Client: What surface of the target, ADP ribosylation factor like GTPase 5A, does this 66-residue minibinder cover?

Target sequence: MGILFTRVWRLFNNQEHKVIIVGLDNAGKTTILYQFSMNEVVHTSPTIGSNVEEIVINNTRFLMWDIGGQESLCSSWNTYYTNTEFVIVVVDSTDRERIYVTREELYKMLAHEDLRKAGLLIFANKQDVKECMTVAEISQFLKLTSIKDHQWHIQACCALTGEGLCQGLEWMMSRLKIR

Starting binder: SRKIEEARDEMAMKLKDFFKAYRKYKRENADDLGGEDVQKEIKRFYRTRERMRKNFIKTRKRLNAQ

Modelled complex:
């Protein structure tokens, strides 16, 4: 994780942001947040629900959510995702059998009023594993080209090395109104 | 292959341990994060993380070439 990532991350954090990060268990959400937090103080809130956690890294509030429980976005959590700027969806590129769960939750989130202006970043994680789903396959399965009311980007990455994370962050920065 | 999966599992475990130690260090030194000695140690954590990353990439490249 080089000097470029650190500079981009610091520029991103010149302003406050609210971001939702979602994915199935073992998709790599926590590892991605660790990589973002390398040079930052991290504050965690008490567990909001059994599969929901708030993590604050510098000026960015992350609402981290494990998909696959019985509950979609719960209305009692509205205060945590009001004015959310980005939704990051982390996909385990090796998990062909459960990606339909991610698709179902993605479209429920995109229909939510508080998320109507949010940008959508898909991290296709574990792309370093041979014979994983390609970015094109994930894009097709999630029907990303059908999404017309949100800006979206899909990014190949490896959370273990940080590969691809800077590019995803750069995309999020390019969508900010001030720039 | 099973060797790649084992290497990924090992790296995941090393990262978990690394970030646990790093977060503990930063928490224990929160009042002095700007201090010279604390910043020197934070840089050592950064260098360790980069060494772990480079070693894993090299291992992965070797195993994928088999």
């Amino acid at each position: 994780m080089g000097i470029l990532f650190t500079r981009v991350w610091r520029l991103f954090n010149n302003q406050e942001h609210k971001v939702i990060i979602v994915g199935l268990d073992n998709a790599g959400k926590t590892t991605i947040l660790y990589q973002f937090s390398m040079n930052e103080v991290v504050h965690t809130s008490p567990t909001i629900g059994s599969n929901v956690e708030e993590i604050v890294i510098n000026n960015t509030r992350f609402l981290m959510w494990d998909i696959g429980g019985q509950e979609s976005l719960c209305s009692s959590w509205n205060t945590y995702y009001t004015n959310t700027e980005f939704v990051i969806v982390v996909v385990d590129s090796t998990d062909r059998e459960r990606i339909y769960v991610t698709r179902e939750e993605l479209y429920k989130m995109l229909a939510h009023e508080d998320l109507r202006k949010a940008g959508l970043l898909i991290f296709a994680n574990k792309q370093d594993v041979k014979e994983c789903m390609t970015v094109a396959e994930i894009s097709q399965f999630l029907k990303l080209t059908s999404i017309k009311d949100h800006q979206w980007h899909i990014q190949a990455c490896c959370a273990l090395t940080g590969e691809g994370l800077c590019q995803g962050l750069e995309w999020m920065m390019s969508r900010l109104k001030i720039r | 292959s099973r060797k790649i999966e084992e290497a990924r599992d090992e790296m995941a475990m090393k990262l978990k341990d690394f970030f646990k130690a790093y977060r503990k260090y930063k928490r224990e030194n929160a009042d002095d994060l700007g201090g010279e000695d604390v910043q020197k140690e934070i840089k050592r954590f950064y260098r360790t993380r980069e060494r772990m990353r480079k070693n894993f990439i090299k291992t992965r490249k070797r195993l994928n070439a088999q």

Consultant: The binder's two helices lie across two patches of the target. One runs from helical Tyr34, Gln35 and Met38 into the following loop. The other consists of loops carrying Lys126, Asp128, Val129, Leu160 and Thr161. All structures and binding outcomes here are computed, with no experiment behind them.

Client: Is Y46F, in the binder's second helix, a predicted gain, loss or neutral for binding?

Consultant: Neutral, so the starting design remains the incumbent. Tyr46 rests against target Met38. Phenylalanine keeps that contact and adds target Asn39, while binder Asn64 reaches target Lys130. The hydroxyl appears dispensable.

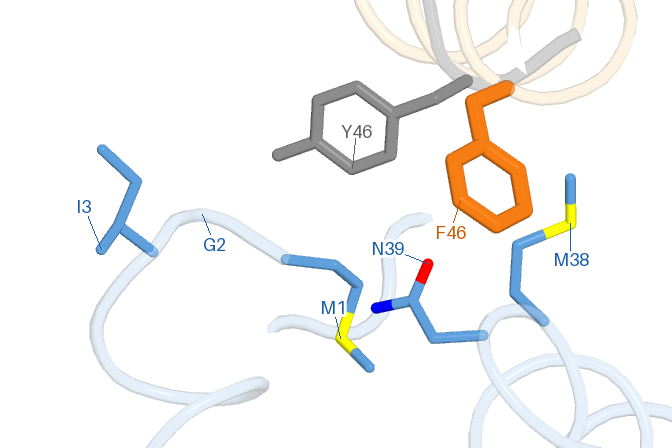
Y46F near target Met38 and Asn39, with the old side chain gray, the new one orange and target residues blue. Throughout, dashed lines are the polar contacts of just the one model drawn; some don't hold up in repeat predictions, and the text doesn't count them.

Client: Up, down or flat: predicted binding after R60F, farther along that helix?

Consultant: Sharply down. Arg60 forms salt bridges with target Asp128 and Glu163. Phenylalanine still touches Asp128 but cannot pair with either charge, and its rigid ring may fit this site poorly.

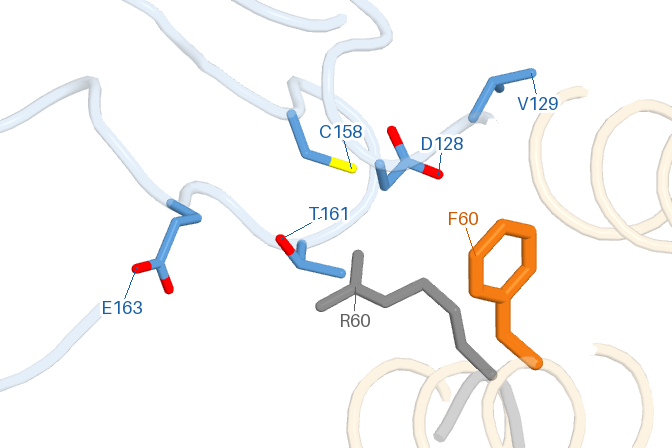
R60F with target Asp128, Val129 and Glu163.

Client: Is R53K, also in the second helix, predicted to strengthen or weaken binding?

Consultant: Neither; it stays about the same. Lysine lies against target Thr161 as arginine does, and binder Tyr46 picks up target Asn39. Nothing here seems to require arginine's particular head group.

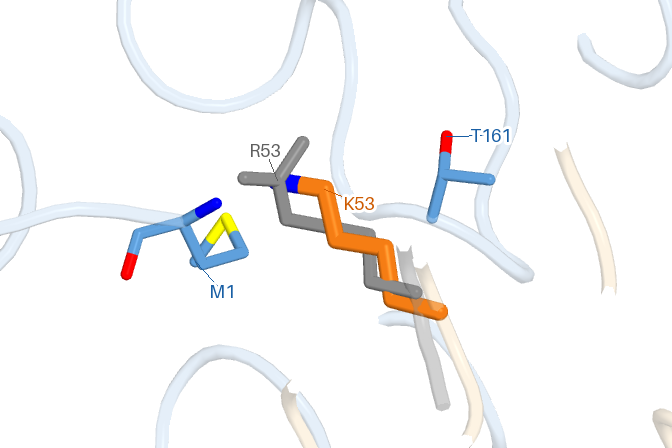
R53K with target Met1 and Thr161.

Client: Does R8A, in the first helix, give the target a stronger predicted partner than the incumbent?

Consultant: No, a much weaker one. Arg8 forms a salt bridge with target Asp128 and lies along Lys126, Val129 and Leu160. Alanine only grazes Leu160, and a new contact between binder Arg23 and target Val42 does not compensate. Arginine's reach and charge together apparently outweigh any repulsion from Lys126.

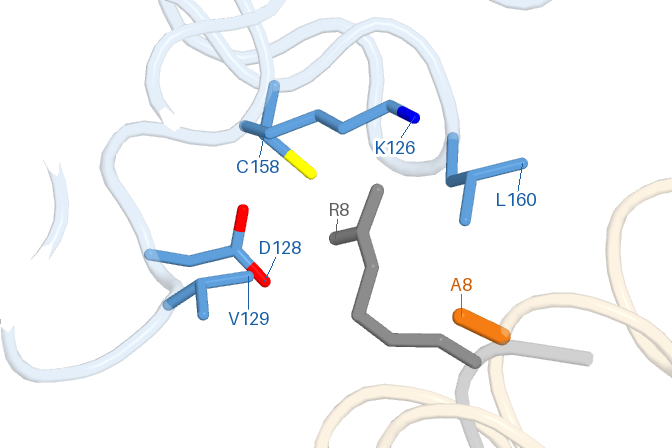
R8A with target Lys126, Asp128, Val129 and Leu160.

Client: What's the predicted binding outcome of F19M, midway along the first helix?

Consultant: A large reduction. Phe19 sits against target Tyr34 and Met38. With methionine the binder adopts a different pose, in which the new side chain merely brushes target Glu53. The broad ring probably helps seat the binder on that hydrophobic patch.

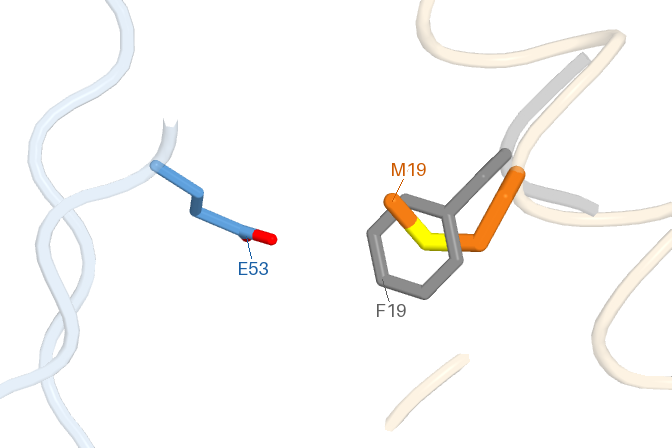
F19M with target Glu53, the old binder laid onto the new pose.

Client: How would you label F56W, in the second helix: predicted gain, loss or neutral?

Consultant: A large loss. Phe56 contacts target Thr161. Tryptophan instead meets Leu160 and hydrogen-bonds to Asp128, whose backbone also gains a bond from binder Asn64. These contacts don't explain the drop, though the bigger ring may be hard to accommodate.

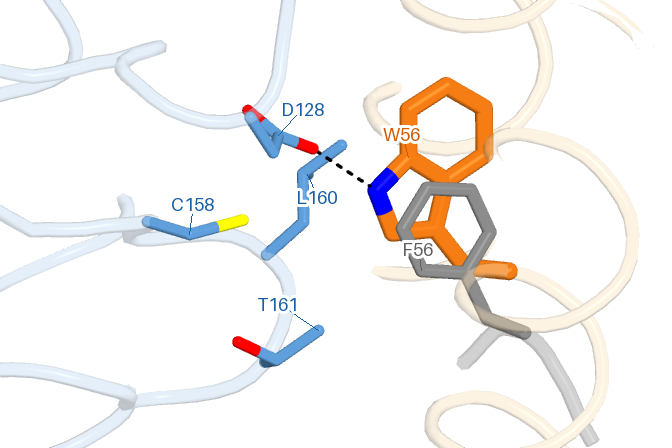
F56W with target Asp128, Leu160 and Thr161.

Client: Does predicted binding go up, down or stay flat with R49K, in the same helix?

Consultant: Up, and this candidate becomes the incumbent. Lysine preserves arginine's hydrogen bond to target Gln35 and its contact with Met38, while binder Arg53 gains a bond to the backbone of target Thr161. The slimmer side chain may let the helix settle better while keeping the charge.

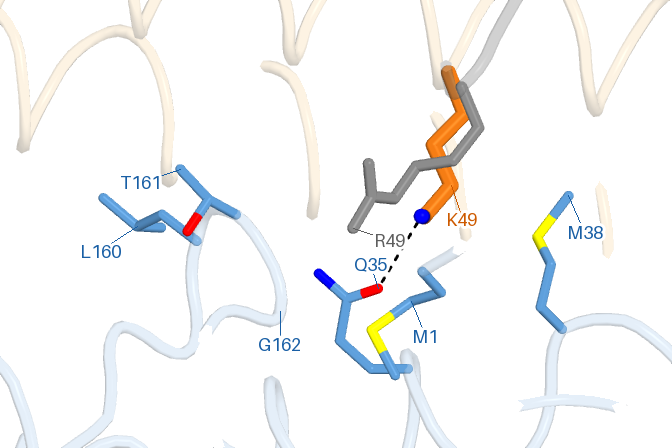
R49K with target Gln35, Met38 and Thr161.

Client: Should D9E, in the first helix, strengthen or weaken binding in the predictions?

Consultant: Neither. Aspartate has no lasting contact with the target, nor does glutamate, so lengthening this acidic side chain leaves the interface much as it is.

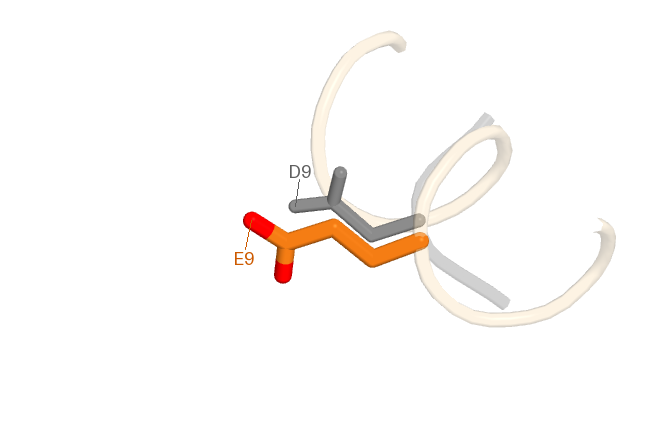
D9E, with no target residue close enough to be drawn.

Client: Is the Y46W candidate expected to be a stronger partner than the incumbent?

Consultant: No, an equivalent one. Tryptophan keeps tyrosine's contact with target Met38 and adds Asn39. Binder Phe19 also reaches target Gln35, and binder Arg23 reaches target Tyr34. There seems to be room for a larger ring, but no reward for it.

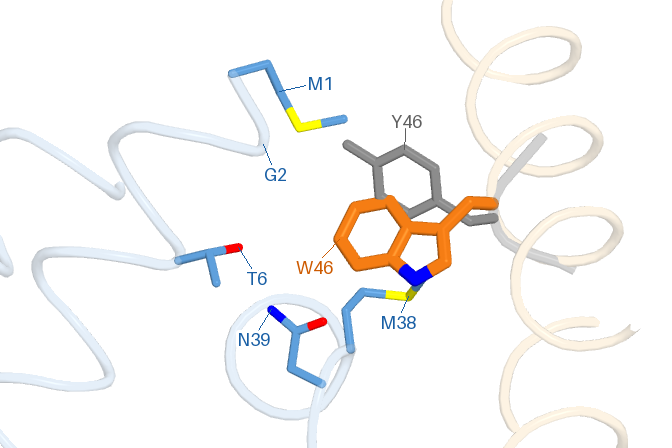
Y46W with target Met38 and Asn39.

Client: What's the computed outcome of L33N, in the loop between the binder's helices?

Consultant: No meaningful shift. Leucine only skims target Val41, and asparagine makes no consistent contact. Such a marginal hydrophobic contact probably contributes little.

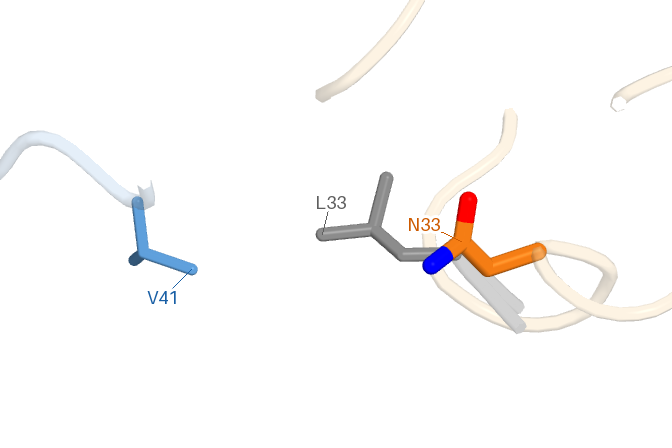
L33N with target Val41.

Client: Gain, loss or neutral: what is predicted for I57V, in the second helix?

Consultant: Neutral. Ile57 rests on target Thr161, which the shorter valine hardly reaches. Binder Arg53 also loses its bond to that residue's backbone, which suggests this bond alone does not account for the advantage of Lys49.

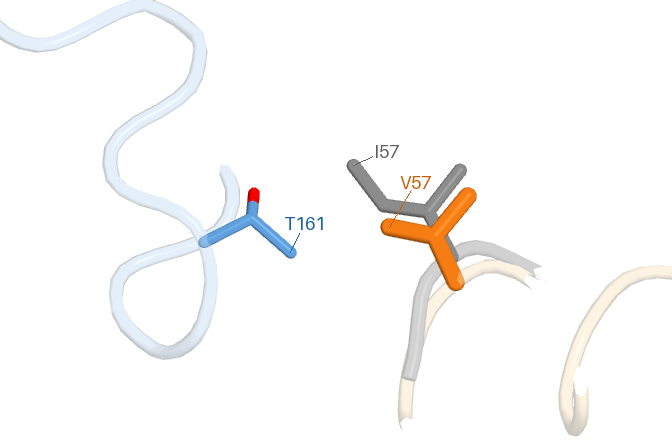
I57V with target Thr161.

Client: And predicted binding after L15A, in the first helix: up, down or flat?

Consultant: Down. Leu15 nestles against target Leu160, and alanine is too short to hold the contact. Binder Arg23 gains contact with target Tyr34, but losing the hydrophobic cover over Leu160 likely matters more.

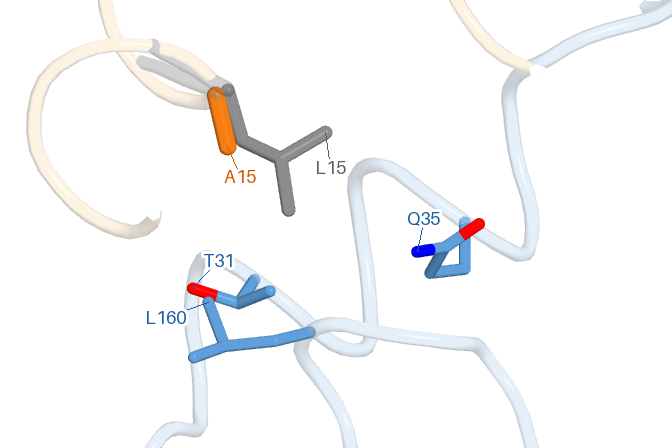
L15A with target Thr31, Gln35 and Leu160.

Client: Is K49Q predicted to strengthen binding or weaken it?

Consultant: To weaken it. Like lysine, glutamine bonds to target Gln35 and touches Met38, and binder Tyr46 even gains a bond to the Met38 backbone. The contacts offer no explanation. Charge may contribute, but arginine also trails lysine, so shape probably counts too.

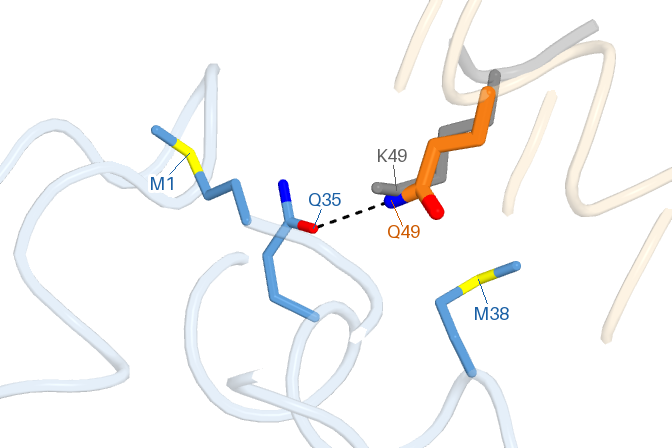
K49Q with target Gln35 and Met38.

Client: Would R53T give the target a stronger partner, going by the predictions?

Consultant: No, a comparable one. Threonine keeps arginine's contact with target Thr161 but loses the bond to its backbone, while binder Arg23 gains a hydrogen bond to target Tyr34. With lysine tolerated too, position 53 seems undemanding about length and charge.

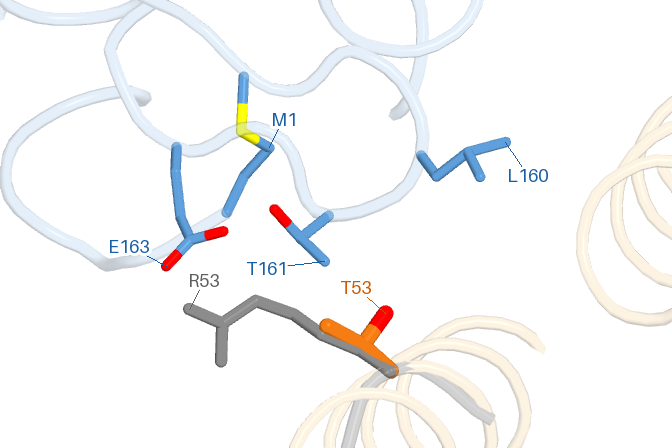
R53T with target Leu160, Thr161 and Glu163.

Client: What binding outcome is expected from I57L?

Consultant: No real shift. Leucine meets target Thr161 just as isoleucine does. Taken with valine, this suggests that the exact branching of the side chain matters little here.

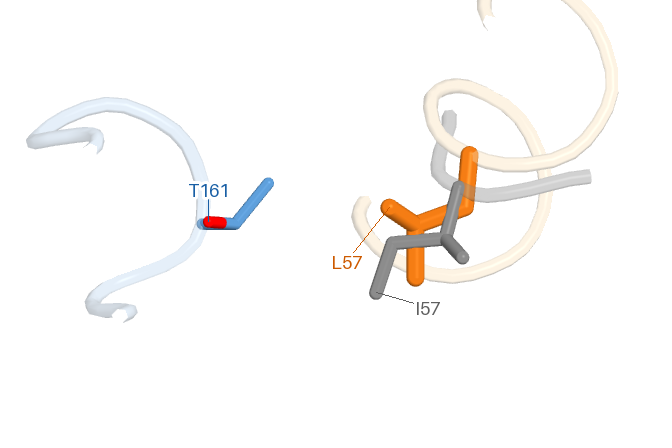
I57L with target Thr161.

Client: Would you label R60M a predicted gain, loss or neutral?

Consultant: A gain, so it joins Lys49 in the incumbent. Methionine gives up arginine's salt bridges to target Asp128 and Glu163 but lies against Asp128 and Val129. Binder Ile4 now meets Val129, and binder Asn64 bonds to the backbones of target Asp128 and Lys130. Meanwhile, binder Arg8 loses Val129 and binder Arg53 loses its backbone bond to Thr161. The salt bridges are evidently replaceable, so phenylalanine's trouble probably lies in its shape: a flexible chain may follow this loop where a ring cannot.

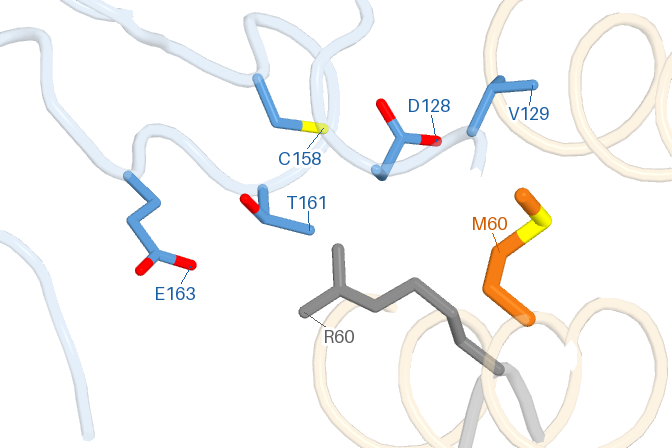
R60M with target Asp128, Val129 and Glu163.

Client: With Y46F on this incumbent, is predicted binding up, down or flat?

Consultant: Flat, and tyrosine stays. Tyr46 now hydrogen-bonds to target Asn39. Phenylalanine drops that bond but keeps the contacts with Met38 and Asn39, so the hydroxyl again seems optional.

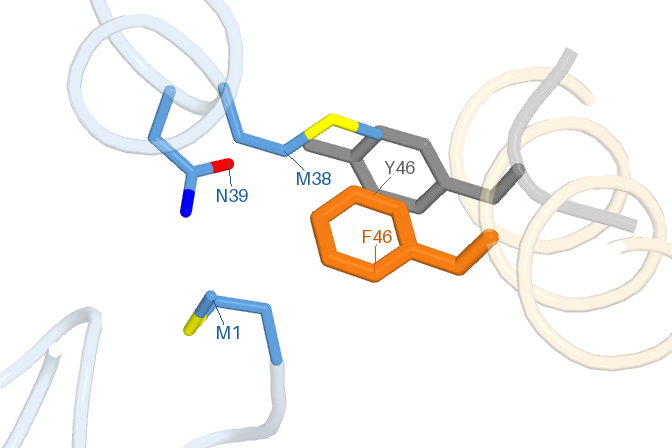
Y46F with target Met1, Met38 and Asn39.

Client: Which design comes out best overall?

Consultant: The one carrying R49K/R60M. Its predicted binding is far better than the starting design's, and its interface is modelled with confidence.

Final binder: SRKIEEARDEMAMKLKDFFKAYRKYKRENADDLGGEDVQKEIKRFYRTKERMRKNFIKTMKRLNAQ

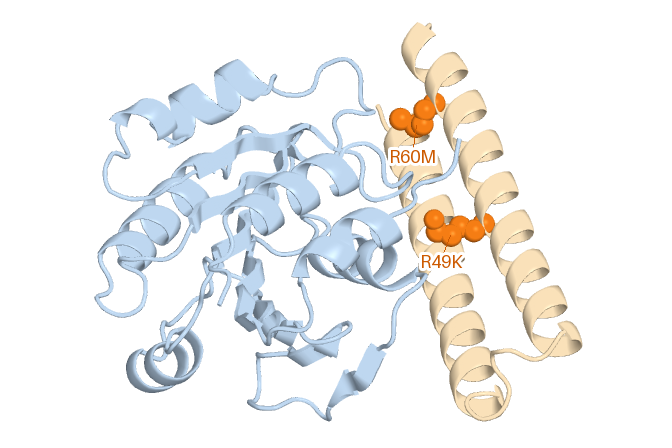
The whole final complex, with the target pale blue, the binder pale orange and the R49K/R60M side chains as orange spheres.

Client: What does this target want from a binder?

Consultant: The predictions favor hydrophobic cover on both patches, supported by a few polar contacts. Around target Tyr34 and Met38, they favor an aromatic ring at binder position 19, and lysine over arginine or glutamine at 49, bonding to target Gln35. Binder Phe18, Tyr22 and Lys26 also engage this patch, though no edit tests them.

On the target's loops, they favor binder Arg8 paired with target Asp128, binder Leu15 against target Leu160, phenylalanine over tryptophan at 56, and flexible methionine at 60 beside target Asp128 and Val129. Binder positions 9, 33, 46, 53 and 57 tolerate the substitutions tried.

The predictions argue against trimming 8 or 15 to alanine, swapping the ring at 19 for methionine, removing the charge at 49 with glutamine, enlarging the ring at 56 or placing one at 60. Extra hydrogen bonds alone do not reliably improve predicted binding.